The starting design is a 79-residue minibinder against a polyketide cyclase from Pseudomonadota.

Target sequence: MLPALTFSVSINRPAIEVYAFLADPENWPQWATGLASGIRQVNGIWYAQSPSGELPVDFSPRNDYGVLDHTVIPPGQAPVHVPMRVIANADSAEVLLTLFRQPGMADDIWQRDQNWVRKDLTQLQAVLTR

Starting binder: GRYEVIPMSENQALLYDPEENKLYLVLKGAPPEEKVEYKPDASPEEVKALIKALKEAKSLEEREIIMYNFMREHGRPFF

This is the structural model for those sequences.
Amino acid sequence: MLPALTFSVSINRPAIEVYAFLADPENWPQWATGLASGIRQVNGIWYAQSPSGELPVDFSPRNDYGVLDHTVIPPGQAPVHVPMRVIANADSAEVLLTLFRQPGMADDIWQRDQNWVRKDLTQLQAVLTR
Amino acid sequence: GRYEVIPMSENQALLYDPEENKLYLVLKGAPPEEKVEYKPDASPEEVKALIKALKEAKSLEEREIIMYNFMREHGRPFF
């Protein structure tokens, strides 16, 4: 069993609008600086662009449950699953994201990942309420 | 030019400025002048060690693994 933490942010917009923004991978570079400085689709496959190259990302299909789970495929390594979801809160939304601490990850790297997720979720809130 | 070019994939390269010890990302499909500085949370010695390792790599796949591991160690999650 891997250590896990779930992070959340409240966004003062209807959940349907927040989901629509996040369900489009083209919008992700506006907020998800941990995943991609850019993104493109080639032959139906999404690729997150980074200094290390392009990483395939398998996004959840559109759905009615607010599910935004995605899987990143690092070079030469097992896929990394990232659970993510939008939940309605009256006329507002909660966005949740779960990180799993990978085996052998150093404490300082684990803390940096957590801080980066918090930063990116804050950026998402800023983008959607500007 | 003054930059050392390190191909990373069919679509990306790193440009290294040895005089300023700076790194830039160049993406195919974007104008060449749109290079973006990559500022790792790393010492100058760690950046120089990265460049040496990337140059000594025997394949683009090895370069991707080296760079991915460096980015993981120096603060970028791939979540």

The binder's second helix lies across two target loops, with M67 and M71 against the target's P51 and S52, and Y68 against its P74, P75 and Q77. The binder's strands meet the target's S50 to E54 stretch, while its tail, R76 to F79, reaches hydrophobic target residues including L55, L99, W116 and V117. All structures and binding changes here are computed, not measured.

## F79Q

F79Q is predicted to loosen the binder's hold on the target. The terminal phenylalanine rests on target L99 and V117, whereas the glutamine variant cannot be placed reliably. A polar amide is probably a poor match for that greasy surface, and F79 stays.

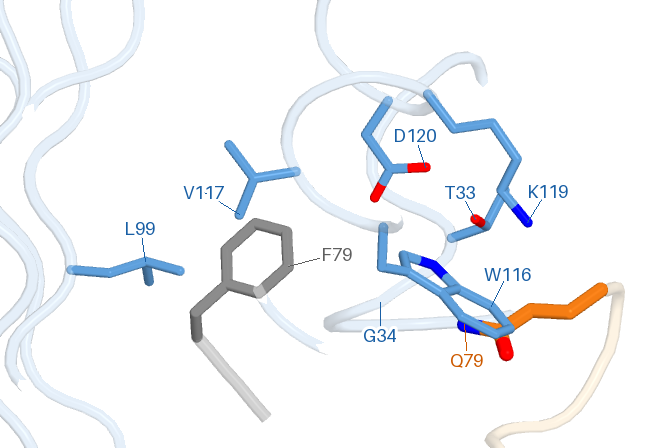
F79Q overlaid on the earlier pose near target L99, W116 and V117, with the old side chain gray, the new one orange and target residues blue. Throughout, dashed lines are the polar contacts of just the one model drawn; the text goes by what most predictions agree on, which may be fewer bonds.

## Y68T

Predicted binding is impaired under Y68T. The tyrosine in helix 2 covers target P74, P75 and Q77, and no dependable pose emerges with threonine. Aromatic rings stack well on prolines, which a short, branched side chain presumably cannot imitate.

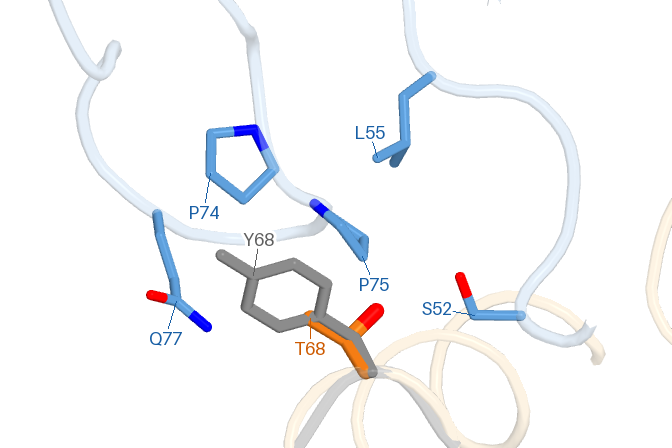
Y68T overlaid on the earlier pose beside target P74, P75 and Q77.

## L25E

The L25E variant shows improved binding in the model. Leucine on strand 3 touches only target P51. Glutamate keeps that contact, extends it to S50 and hydrogen-bonds to target S37, suggesting that this spot rewards a polar tip. Binder L14 also gains contact with target P51, and binder Y68 with target L55. L25E is carried forward.

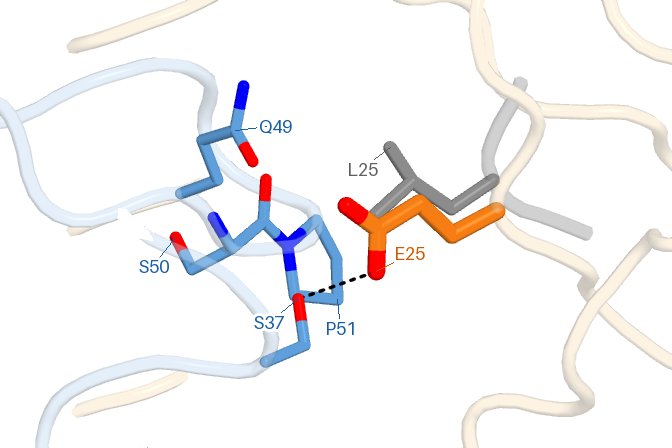
L25E with target S37, S50 and P51.

## L14F+R76K

L14F+R76K is predicted to be a worse binder than the best design so far. On strand 2, phenylalanine meets target P51 just as leucine does. In the tail, lysine trades arginine's packing against target G34 and W116 for a hydrogen bond to the T33 backbone. Binder E25 also loses target S37 and S50. Neither mutation can be blamed alone.

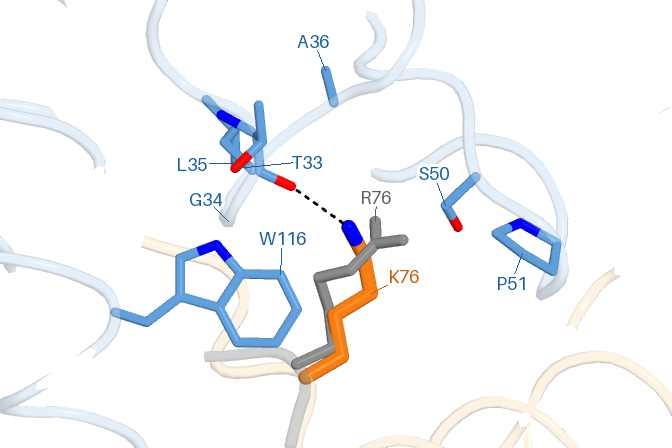
R76K near target T33, G34 and W116.

## E64F

Computed against the best design so far, E64F is about flat for binding. The ring broadens this helix 2 position's contact from target P75 to S52, L55 and P74 as well. However, binder I65 and Y68 let go of P75, and binder N69 loses its hydrogen bond to target Q77. Gains and losses may cancel, and E64 stays.

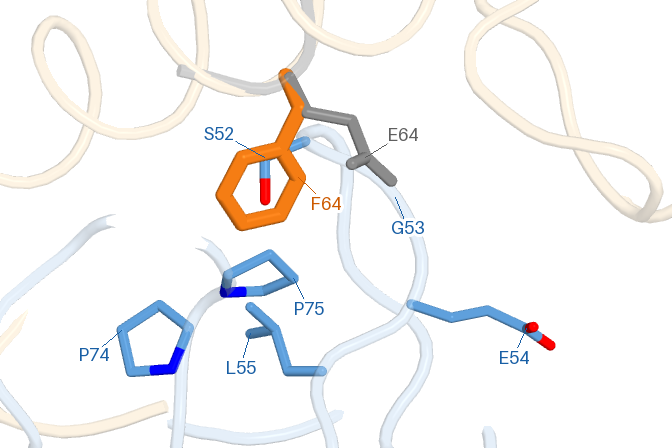
E64F among target S52, L55, P74 and P75.

## F78I

F78I leaves the modelled grip on the target looser. This tail phenylalanine lies against target S50 and L55 and makes a backbone-to-backbone hydrogen bond with G34. Isoleucine contacts target V72 and P74 instead, so hydrophobicity without the right shape appears insufficient.

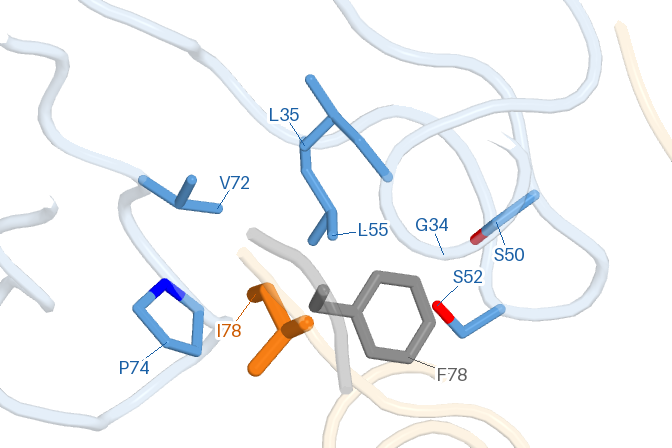
F78I with target G34, L55, V72 and P74.

## Y68S

Binding is expected to suffer under Y68S. Serine hydrogen-bonds to target Q77 and the P75 backbone, but gives up the ring's packing against L55 and P74. The links from binder N69 to target Q77 and binder R72 to target D113 also break. As with threonine, a small hydroxyl side chain seems a poor substitute for the ring.

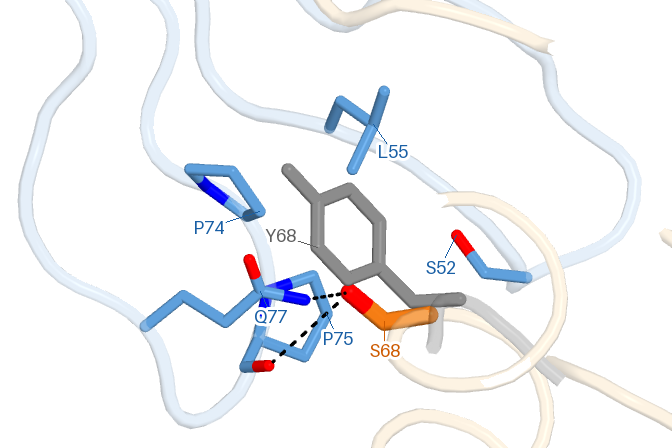
Y68S beside target L55, P74, P75 and Q77.

## E25R+F79N

The E25R+F79N variant shows greatly reduced predicted binding. In the best design so far, E25 bonds to target S37 and F79 sits against target V82 and V117. The variant has no trustworthy pose to compare. The charge reversal, the loss of the ring or both could be responsible.

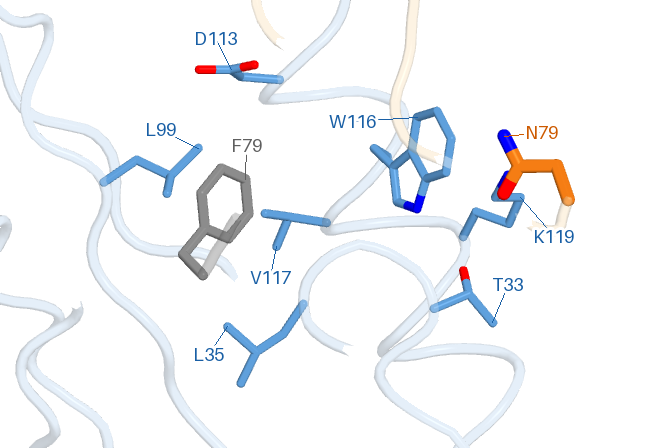
F79N overlaid on the earlier pose near target L99, W116 and V117.

## M67L

M67L is modelled as a worse binder than the best design so far. Both side chains reach target P51 and S52 from helix 2, so their own contacts do not explain the drop. Elsewhere, binder L14 loses target P51 and binder E25 loses target S50, while binder R76 gains a hydrogen bond to the target's G34 backbone.

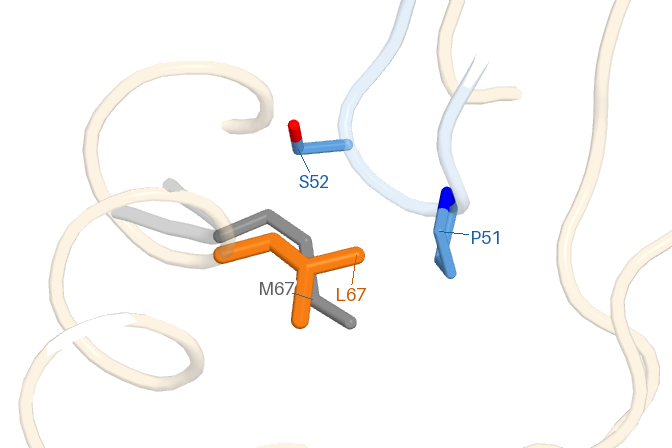
M67L against target P51 and S52.

## Q12V

The computed outcome for Q12V is positive for binding. Glutamine on strand 2 hydrogen-bonds to the target's S50 backbone and touches G53. Valine gives up the bond but packs against target Q49 and G53, and binder S9 now meets target G53 and E54, hydrogen-bonding to the latter. A compact, strand-favoring residue may let this edge settle closer. Q12V joins L25E.

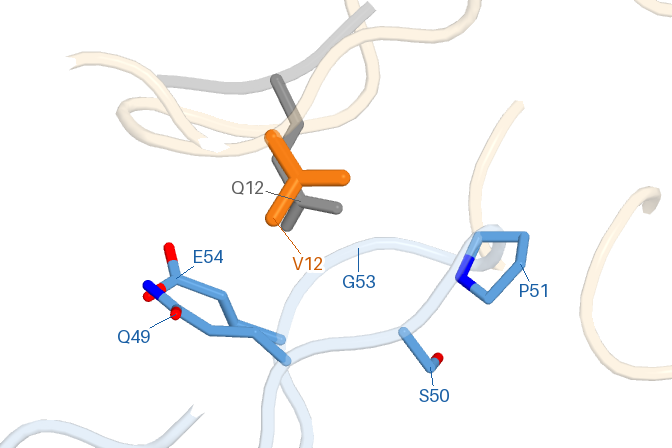
Q12V with target Q49, S50, G53 and E54.

## E64D

E64D leaves the predicted hold far looser. With Q12V in place, E64 hydrogen-bonds to the target's E54 backbone, while the aspartate variant's placement is uncertain. Aspartate keeps the charge, and phenylalanine is tolerated in the earlier background, so reach may matter more than charge here.

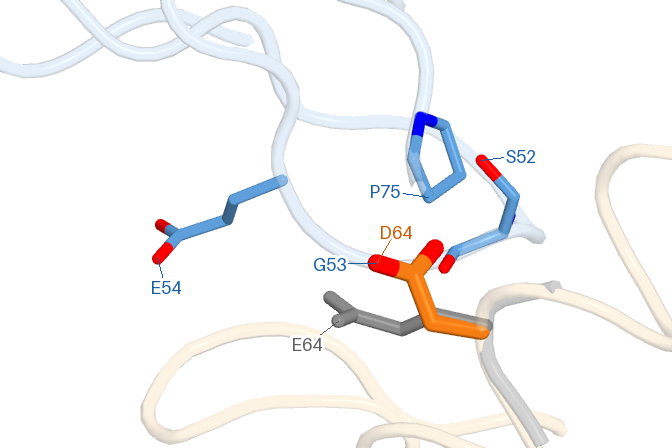
E64D near target S52, E54 and P75.

## H74K

Modelled binding is improved under H74K. Histidine at the end of helix 2 only grazes target R112, whereas lysine hydrogen-bonds to it through the binder's backbone. Both lysine and arginine are positive, so the benefit plausibly comes from how the helix end sits. H74K is kept.

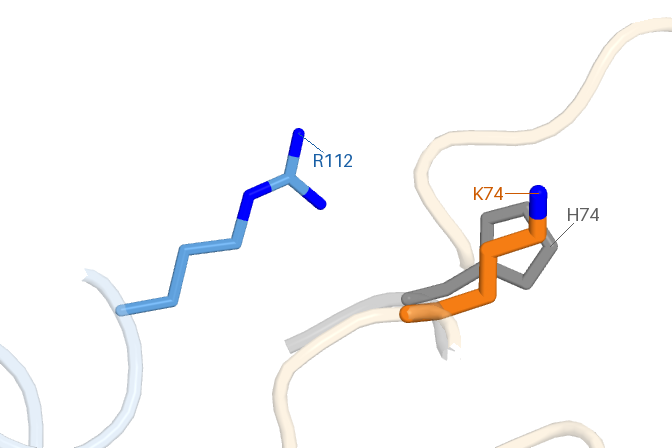
H74K beside target R112.

## F78P

The F78P variant shows sharply reduced binding in the prediction. Phenylalanine's packing against target L55 and backbone bond with G34 give way to glancing contacts with target L35, V72, V80 and D113. Binder E64 and K74 lose their hydrogen bonds too. Proline lacks the aromatic ring and restricts the backbone, which could unseat the tail.

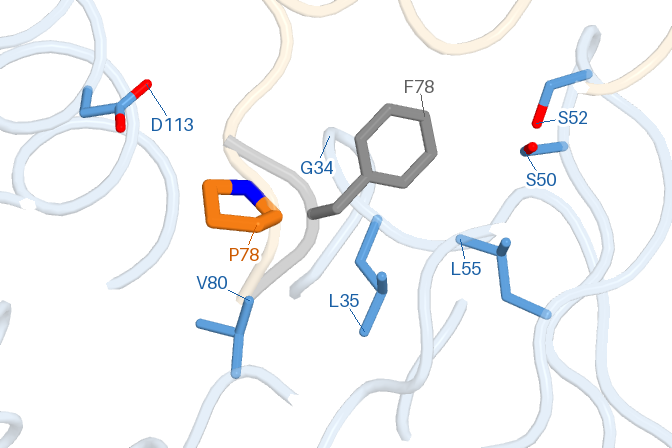
F78P with target G34, L35, L55 and V80.

## F78Y

F78Y is predicted to be a far worse binder than the best design so far. Tyrosine loses the contact with target L55 and the bond with G34, merely brushing target G34, L35 and V72. Binder K74 also loses its bond to target R112. The added hydroxyl may be too bulky or too polar for this site.

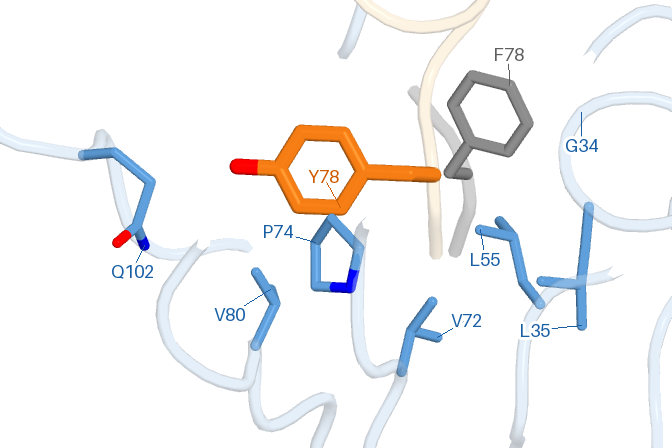
F78Y among target G34, L35, L55 and V72.

## V36I+P77Y

V36I+P77Y comes out positive for computed binding. Binder loop position 36 goes from no consistent contact to a faint one with target S37. In the tail, proline touches target G34, D113 and W116, while tyrosine covers L99, D113, W116 and V117. Binder F79 shifts from target V117 to V72 and V80, and binder R76 and F78 lose their bonds to the target's T33 and G34 backbone. Fuller hydrophobic coverage is a plausible reason, but neither mutation is tested alone. Both are carried forward.

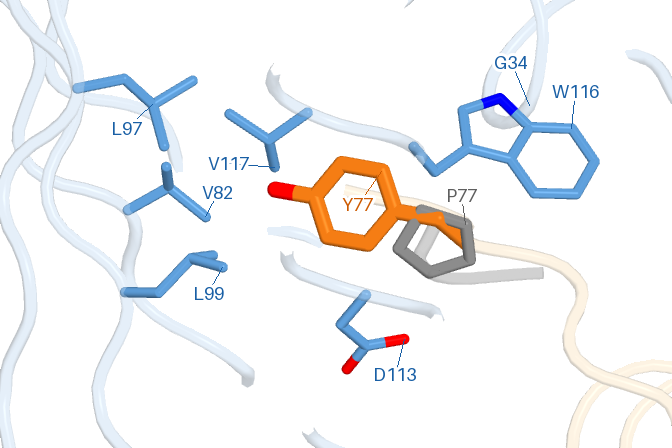
P77Y with target L99, D113, W116 and V117.

## M71S

M71S is expected to leave the binder's hold much weaker. Methionine in helix 2 presses against target P51 and S52, and the serine variant yields no reliable pose. Serine is probably too short and polar to support that loop.

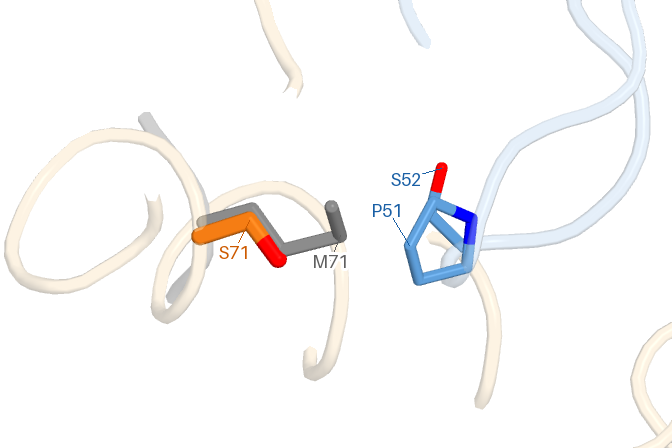
M71S beside target P51 and S52.

## F78P alongside Y77

Predicted binding is severely impaired under F78P in this background. Proline loses target L55 and finds no stable partner, while binder D41, E64 and N69 lose their polar links to the target. The backbone bond to target G34 is already absent here, which points to lost packing or altered tail shape as the cost.

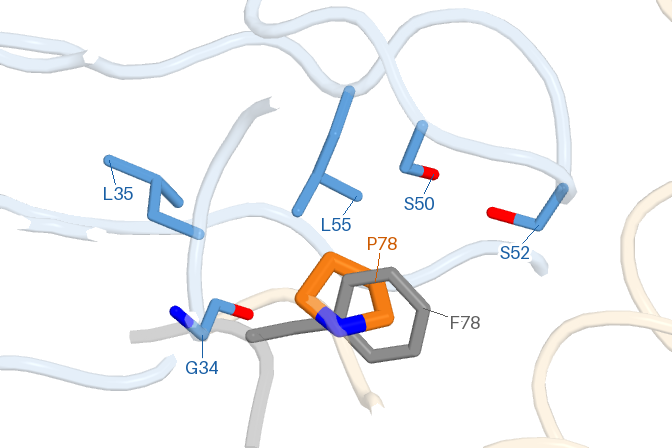
F78P near target G34, S50 and L55.

## E25L

The E25L variant, which restores the starting residue, shows much weaker modelled binding. Leucine retains target S50 but loses P51 and the hydrogen bond to S37. Binder S9 also loses its packing, and binder E10 its salt bridge to target R40. This supports the idea that glutamate helps seat the whole strand region.

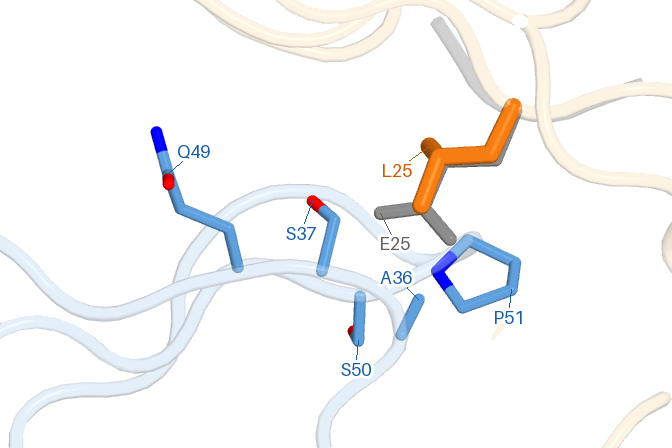
E25L with target S37, S50 and P51.

## What this target wants

The best design overall carries Q12V+L25E+V36I+H74K+P77Y. It is predicted to bind far better than the start, with a confidently modelled interface.

Final binder: GRYEVIPMSENVALLYDPEENKLYEVLKGAPPEEKIEYKPDASPEEVKALIKALKEAKSLEEREIIMYNFMREKGRYFF

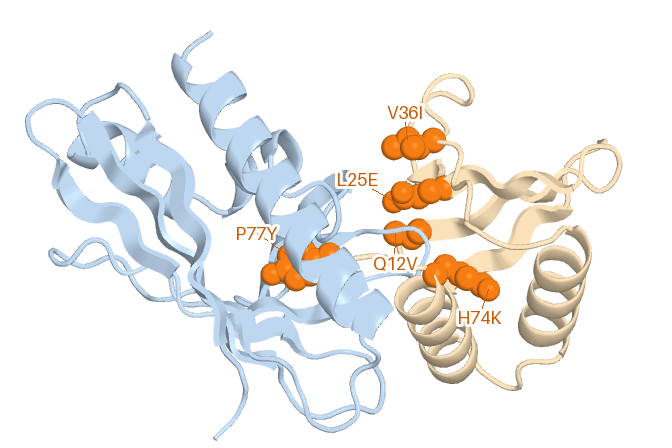
The final complex, with the target pale blue, the binder pale orange and side chains that differ from the start as orange spheres.

On the binder's strands, the predictions favor a compact valine at 12 against target Q49 and G53, and a glutamate at 25 that reaches target S37. In helix 2, they favor methionines at 67 and 71 over target P51 and S52, and tyrosine at 68 over target L55, P74 and P75. Binder position 64 appears to need reach, and lysine is preferred to histidine at 74.

In the tail, the predictions favor a run of aromatics: Y77 (tested only with I36) against target L99, W116 and V117, F78 against target L55, and F79 against target V72 and V80. They argue against shortening binder E64, putting small or polar replacements at 68, 71 or 79, and swapping F78 for isoleucine, proline or even tyrosine.